# A nanobody against the mRNA interferase MqsR

MqsR, here from Burkholderiaceae, is the RNA-cleaving toxin of a toxin–antitoxin system. The nanobody's site spans helices and neighbouring loops, mixing charged and hydrophobic side chains. All structures and binding effects here are computed, not measured.

Target sequence: MEKRTPHCKLLRIKALIETGKVRLTTSAVVGARQLGFTEREALDVVMSLTDLDFHKSMTTYADHTIWQDVYRPFTVHGDVYLKLTVIDGVLIVSFKER

Starting nanobody: QVQLQESGGGLVQPGGSLRLSCSASGSIKNFFTLGWYRQALGKQRELVANILPLGTAKYIDSVKGRFTISRDNAKNMVYLQMNSLKPEDTAVYFCNARTLGTRRSEGGYDYWGQGTQVTVSS

The two are predicted to dock like this:
Amino acid sequence: MEKRTPHCKLLRIKALIETGKVRLTTSAVVGARQLGFTEREALDVVMSLTDLDFHKSMTTYADHTIWQDVYRPFTVHGDVYLKLTVIDGVLIVSFKER
Amino acid sequence: QVQLQESGGGLVQPGGSLRLSCSASGSIKNFFTLGWYRQALGKQRELVANILPLGTAKYIDSVKGRFTISRDNAKNMVYLQMNSLKPEDTAVYFCNARTLGTRRSEGGYDYWGQGTQVTVSS
Repeated sequence: MEKRTPHCKLLRIKALIETGKVRLTTSAVVGARQLGFTEREALDVVMSLTDLDFHKSMTTYADHTIWQDVYRPFTVHGDVYLKLTVIDGVLIVSFKER
Repeated sequence: QVQLQESGGGLVQPGGSLRLSCSASGSIKNFFTLGWYRQALGKQRELVANILPLGTAKYIDSVKGRFTISRDNAKNMVYLQMNSLKPEDTAVYFCNARTLGTRRSEGGYDYWGQGTQVTVSS
């Protein structure tokens, strides 16, 4: 399922990251590194997101009750496709070239 | 839009310290970089320090170990602690904030304060 509105507010996402309640999948870490970001710098990109960067929200393949928010910010290393979800904290699912 | 206002400049003797403050009229959480630039009389404006949202800071070589940039997102404040000041540090200091761009052909937006004078002399 897809929708055109964020599933989780950026204010909540940013607050969780500021308190350390965040992690990245292996693919997100690798993707960020390939683009030239450290893990911390990838999180700095998330902290800089605005609603204008939002693209869509979509459910996971395995569980249609879990929503993932997709952002497409322009960064110093180019255009980024960024997918995240909030479960217990923020999980950065994807961080790659758009 | 965001307005930036610097404070904390003044006259200080060599070896002295000053703390510059920059207040923002809106949330600084959305900016990718916050920073301090300076411009000495007859020279171009130069970067002094910048800081990323989660606290990574970068400095030009001439101020490393003497200056510390910090940010307080809750208070919408950016600070520059300047220790061991030298006559060469005399300049107008400007607060800067820059967003990420929203499209490939657009850069980020720069916002500037009006500047605060720092004078280091006997």

Numbering runs sequentially along each chain, not by an antibody scheme. Each variant is made from the parent, the best nanobody so far.

## CDR1 and CDR2 at the target's helices

Binder Thr56, in CDR2, grazes target Arg40. True or false: p.Thr56Gly would cost some binding?

False; predicted binding is retained, and the parent stays. Gly56 makes no lasting contact, so the threonine probably contributes little here.

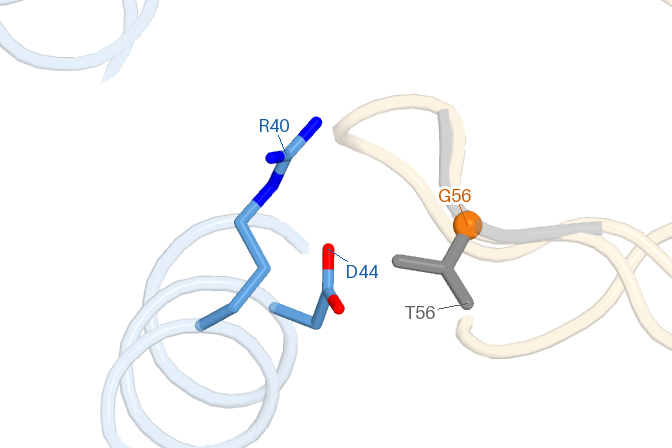
The p.Thr56Gly edit with target Arg40 and Asp44 (old side chain gray, new orange, target blue). Throughout, dashed lines are the polar contacts of just the one model drawn; only those that persist from model to model count as bonds in the text.

Binder Lys29, in CDR1, forms a salt bridge with target Glu18. Might p.Lys29Tyr bind more poorly?

No; predicted binding is similar, and the edit is not kept. Tyr29 hydrogen-bonds to Glu18 and rests against it and target Met47, while binder Asn30 loses its hydrogen bond to target Lys14. Gains and losses may cancel.

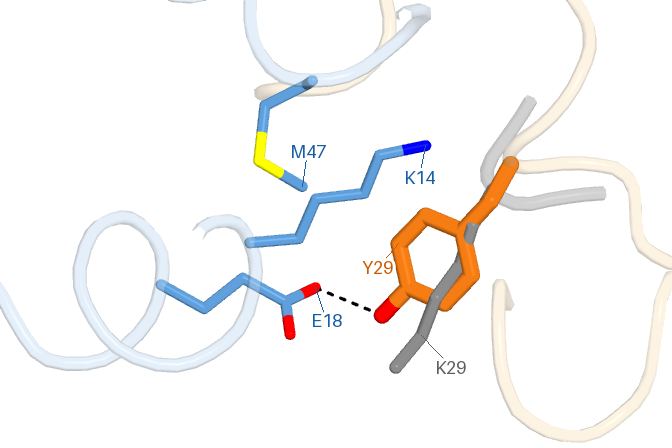
The p.Lys29Tyr edit with target Lys14, Glu18 and Met47.

In CDR2, Leu52 lies against target Asp44 and Lys58 brushes target Glu41. How do p.Leu52Ser and p.Lys58Gln together affect recognition?

Predicted recognition suffers, and no reliable complex emerges. Lost leucine packing is a plausible cause, but neither edit is tested alone.

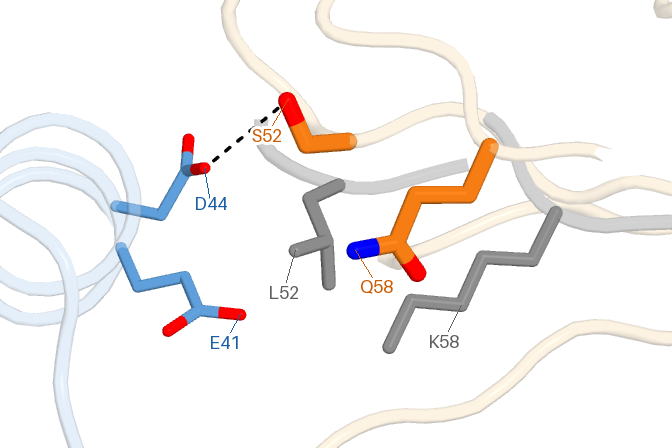
The p.Leu52Ser and p.Lys58Gln edits with target Glu41 and Asp44.

CDR2's Leu54 nestles among target Ile17, Leu43, Asp44 and Met47, its backbone hydrogen-bonded to Asp44. What is the consequence of p.Leu54Phe?

Reduced predicted binding, with no dependable placement. The rigid ring may be too bulky for this largely hydrophobic patch.

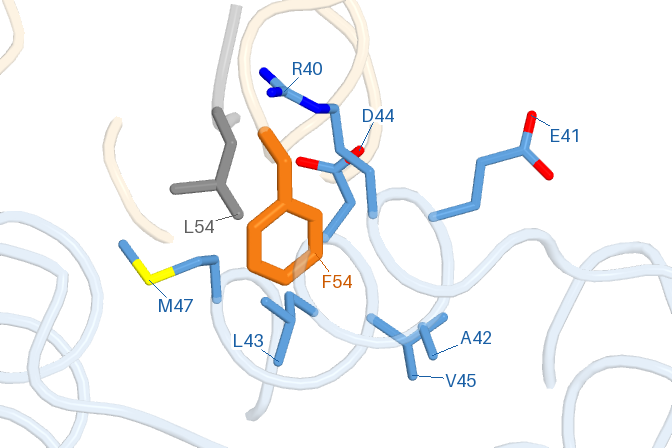
The p.Leu54Phe edit, overlaid on the parent's pose, with target Leu43, Asp44 and Met47.

Should p.Leu54Ile, at the same patch, bind worse than the parent?

Yes, it is predicted to, and its position is uncertain. Isoleucine matches leucine in size but branches nearer the backbone, suggesting that shape matters.

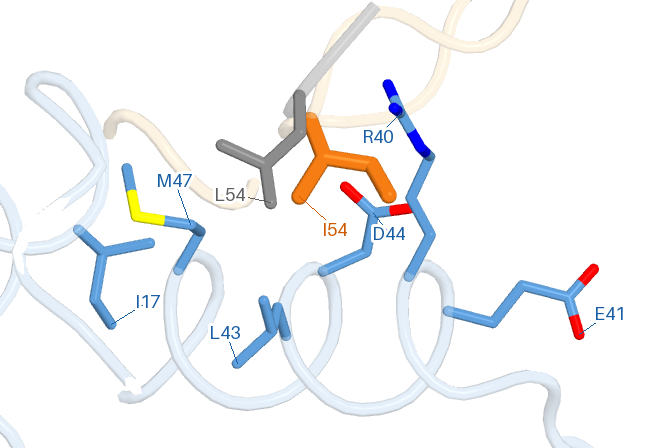
The p.Leu54Ile edit, overlaid on the parent's pose, with target Ile17, Leu43 and Met47.

True or false: p.Leu54Val, shortening the side chain that reaches target Ile17 and Met47, would cost binding?

True, a loss is predicted, with no convincing complex. Valine is hydrophobic but probably lacks leucine's reach.

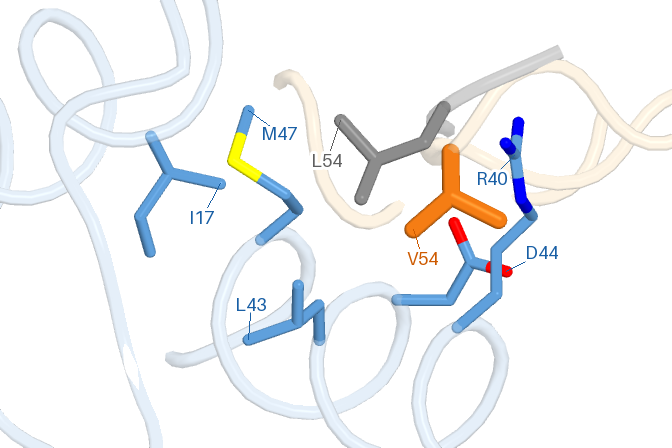
The p.Leu54Val edit, overlaid on the parent's pose, with target Ile17, Leu43 and Met47.

Might p.Thr56Ile, replacing the threonine that skims target Arg40, bind more poorly?

Yes, poorer binding is expected, and the nanobody cannot be placed reliably. Since glycine is tolerated, added hydrophobic bulk near charged residues is a likelier cause than the missing hydroxyl.

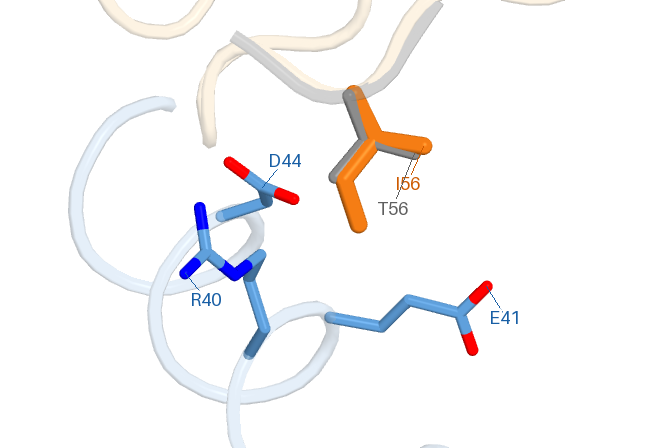
The p.Thr56Ile edit, overlaid on the parent's pose, with target Arg40, Glu41 and Asp44.

How is recognition affected by p.Leu54Tyr, where leucine meets target Ile17, Leu43 and Met47?

It is predicted to suffer, and the bound arrangement is unclear. Like phenylalanine, tyrosine probably fits poorly. The starting design remains the parent.

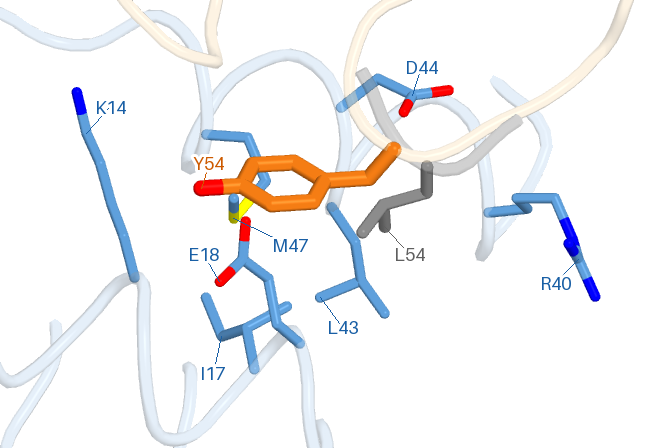
The p.Leu54Tyr edit, overlaid on the parent's pose, with target Ile17, Leu43 and Met47.

## CDR3 at the target's loops

Binder Glu106 only just reaches target Phe74. What is the binding consequence of p.Glu106Arg?

Enhanced predicted binding, and this variant becomes the parent. Arg106 lies against Phe74 and forms a salt bridge with target Asp79. Arginine seems to suit both neighbours, offering a long side chain to the ring and a positive charge to an acid that glutamate would repel.

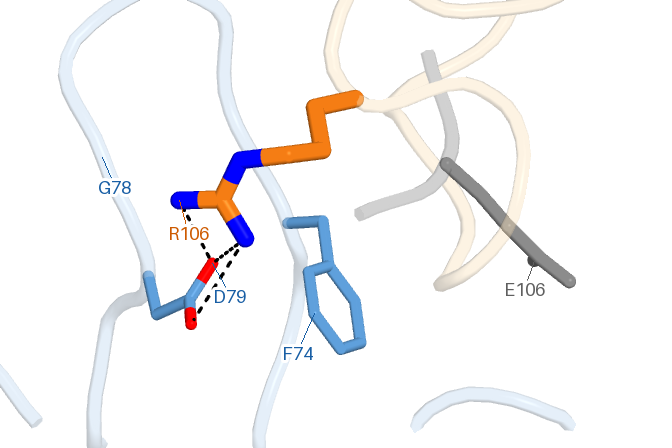
The p.Glu106Arg edit, with the old binder overlaid on the new pose, near target Phe74 and Asp79.

Binder Gly101 shares a backbone-to-backbone hydrogen bond with target Phe74. Should p.Gly101Lys bind worse than the parent?

Yes, worse binding is predicted. The nanobody sits differently: Lys101 touches target Ser48, Asp53 and Pro73, hydrogen-bonding to the Ser48 backbone and forming a salt bridge with Asp53. These contacts apparently fail to repay the shift and the lost Phe74 bond.

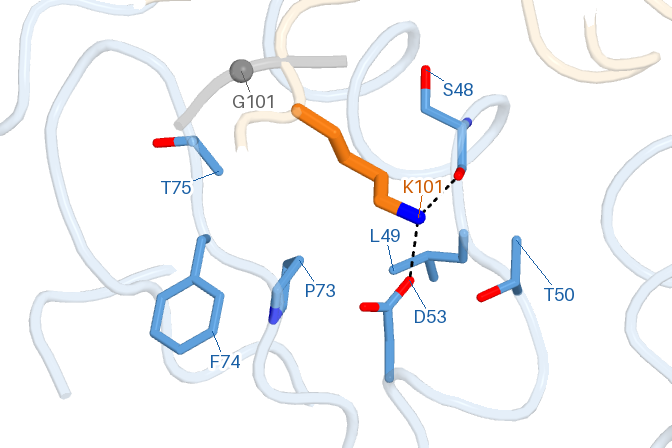
The p.Gly101Lys edit, with the old binder overlaid on the new pose, near target Ser48, Asp53 and Pro73.

## The helical face and its edges

Binder Leu54 occupies its usual patch, its backbone now bonded to both Arg40 and Asp44 of the target. True or false: p.Leu54Thr would cost binding?

True, and the predicted loss is large, leaving no trustworthy complex. Short, polar and branched near the backbone, threonine probably cannot reproduce leucine's packing.

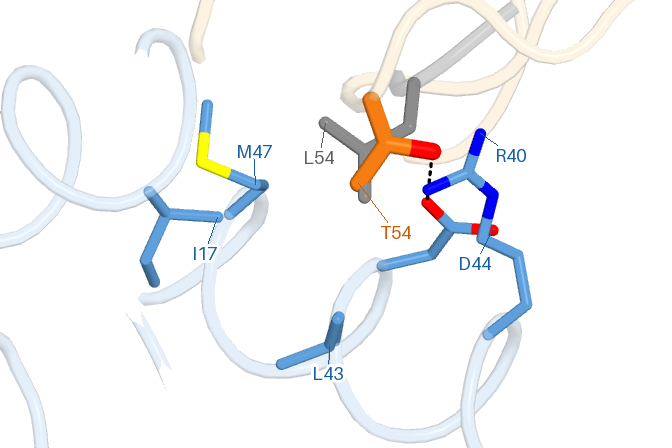
The p.Leu54Thr edit with target Ile17, Leu43 and Met47.

In CDR3, Leu100 rests on target Ser48, while Arg106 engages target Phe74 and Asp79. Might p.Leu100Val with p.Arg106Glu bind more poorly?

Yes, far poorer binding is expected, with no settled placement. Undoing the favourable arginine edit probably explains part of this; valine's share is not isolated.

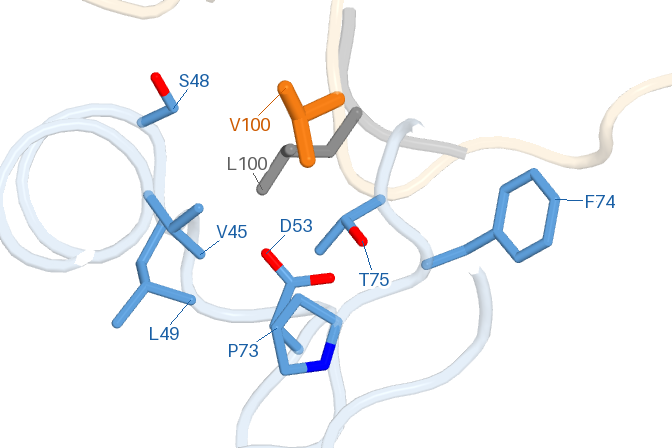
The p.Leu100Val edit with target Val45, Ser48 and Phe74.

Binder Thr56 hydrogen-bonds to target Arg40 in this parent, while Ser105, in CDR3, has no regular target partner. How do p.Thr56Gly and p.Ser105Asn together affect recognition?

Predicted recognition improves, and both edits are carried forward. Neither new residue touches the target consistently, so contacts do not explain the gain. Gly56 alone is neutral in the starting design, but the background now differs, so neither edit can take the credit.

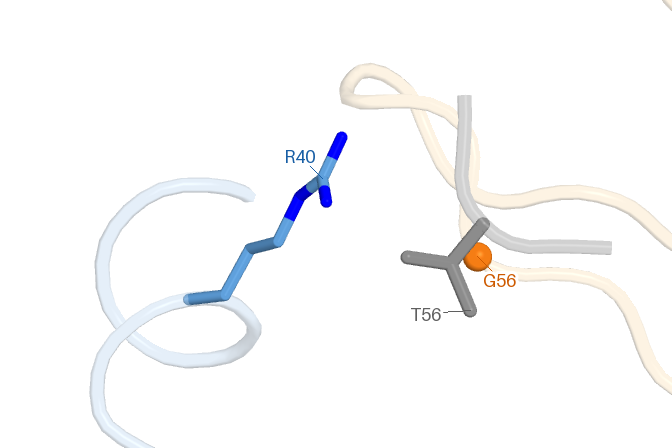
The p.Thr56Gly edit with target Arg40.

CDR1's Asn30 hydrogen-bonds to target Lys14 and leans on target Thr50. What follows from p.Asn30Val?

Essentially unaltered predicted binding, so the parent stays. Val30 keeps only the Thr50 contact, suggesting that the hydrogen bond is dispensable.

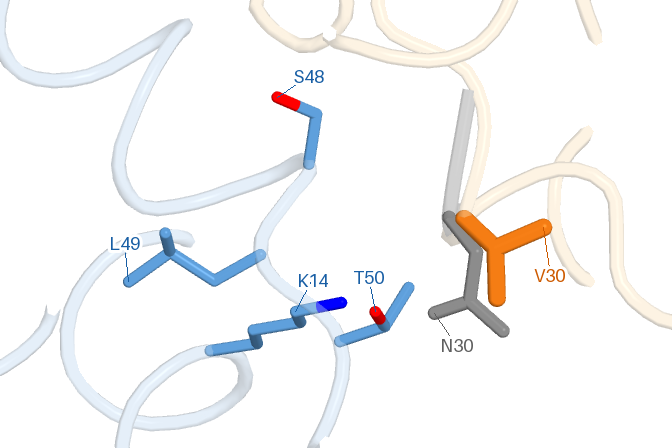
The p.Asn30Val edit with target Lys14 and Thr50.

CDR2's Gly55 lightly touches target Arg40. Should p.Gly55Tyr bind worse than the parent?

Yes, far worse by prediction, with no clear bound position. The loop beside binder Leu54 may need glycine's small size or its unusual backbone freedom.

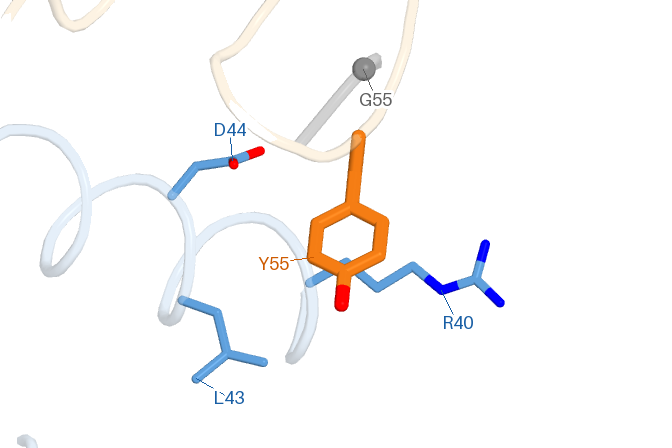
The p.Gly55Tyr edit with target Arg40, Leu43 and Asp44.

CDR2's Ala57 has no persistent target contact. True or false: p.Ala57Thr would cost binding?

False; it gains predicted binding and becomes the parent. Thr57 also lacks a steady partner, so contacts offer no explanation, though an effect on loop shape is possible.

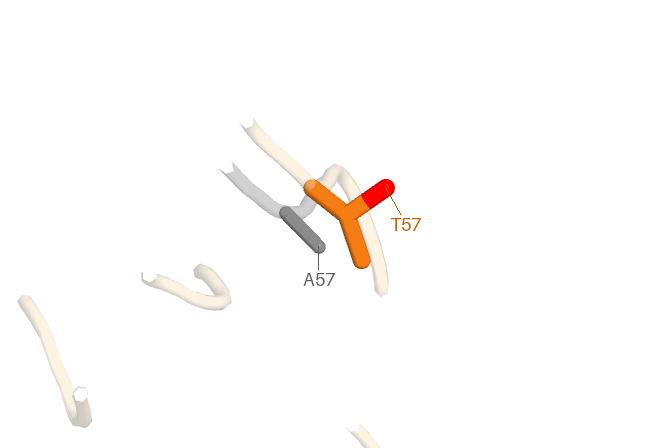
The p.Ala57Thr edit, with no target residue near enough to draw.

Might p.Gly55Leu, at the glycine that grazes target Arg40, bind more poorly?

Yes, much poorer binding is expected, without a reliable complex. Aliphatic and aromatic replacements both fare badly, supporting a need for space or flexibility here.

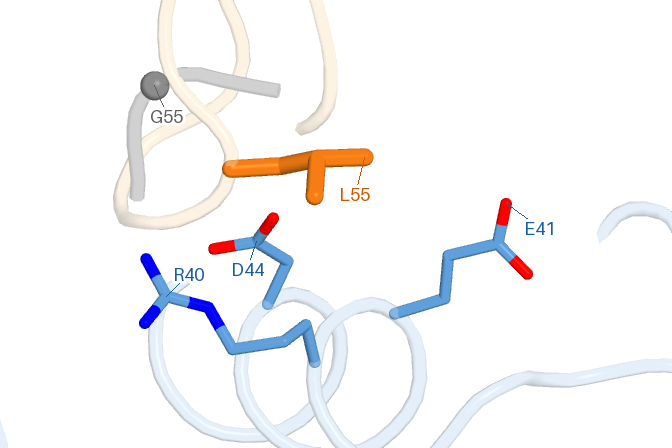
The p.Gly55Leu edit with target Arg40, Glu41 and Asp44.

CDR2's Pro53 presses against target Asp44 and Met47, and CDR3's Leu100 against target Ser48. How do p.Pro53Lys and p.Leu100Glu together affect recognition?

Predicted recognition suffers greatly, and the placement is uncertain. Both edits put charges into packing positions, and losing proline may loosen CDR2, but their effects cannot be separated.

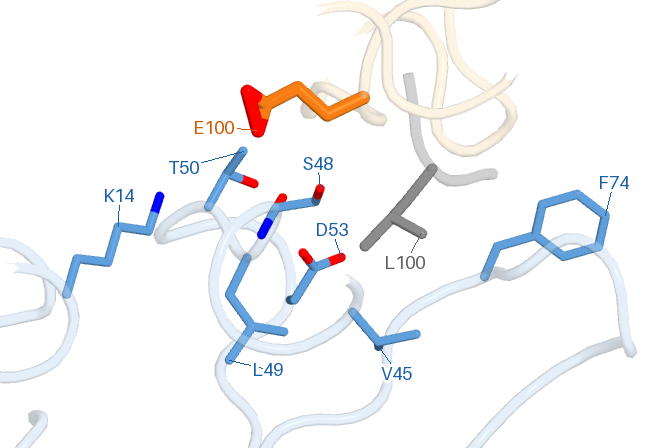
The p.Leu100Glu edit with target Ser48, Asp53 and Phe74.

## The whole interface

The best design carries p.Thr56Gly, p.Ala57Thr, p.Ser105Asn and p.Glu106Arg. It is predicted to bind far better than the starting nanobody, with moderate confidence in its modelled interface.

Final nanobody: QVQLQESGGGLVQPGGSLRLSCSASGSIKNFFTLGWYRQALGKQRELVANILPLGGTKYIDSVKGRFTISRDNAKNMVYLQMNSLKPEDTAVYFCNARTLGTRRNRGGYDYWGQGTQVTVSS

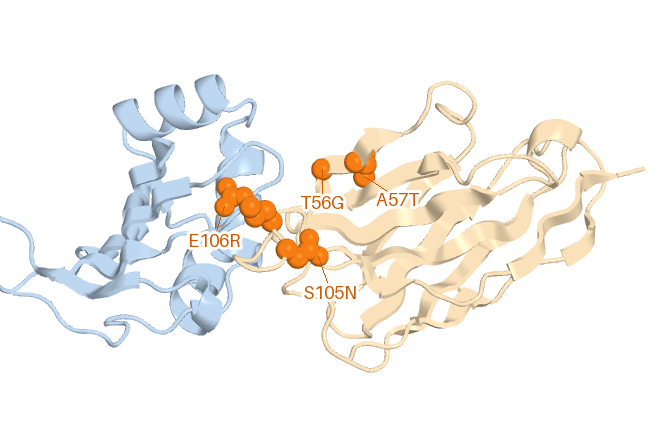
The final complex, with the target pale blue, the binder pale orange and changed side chains as orange spheres.

On the target's helices, the predictions favour closely fitting nonpolar side chains. Binder Leu54 is the clearest case, covering target Ile17, Leu43 and Met47 while its backbone bonds to Arg40 and Asp44. Binder Phe32, Leu52, Pro53 and Leu100 extend the packing across target Asp44, Val45, Met47 and Ser48, though none is tested alone.

At the target's loops, they favour binder Gly101 for its backbone bond to target Phe74, and arginine at 106 to engage target Phe74 and Asp79. Binder Arg103 also rests on that ring. Binder positions 29 and 30 appear more forgiving, accepting tyrosine and valine respectively.

The predictions argue against aromatic or beta-branched residues at binder position 54, bulk at 55, isoleucine at 56, lysine at 101, glutamate at 106, and lysine at 53 combined with glutamate at 100.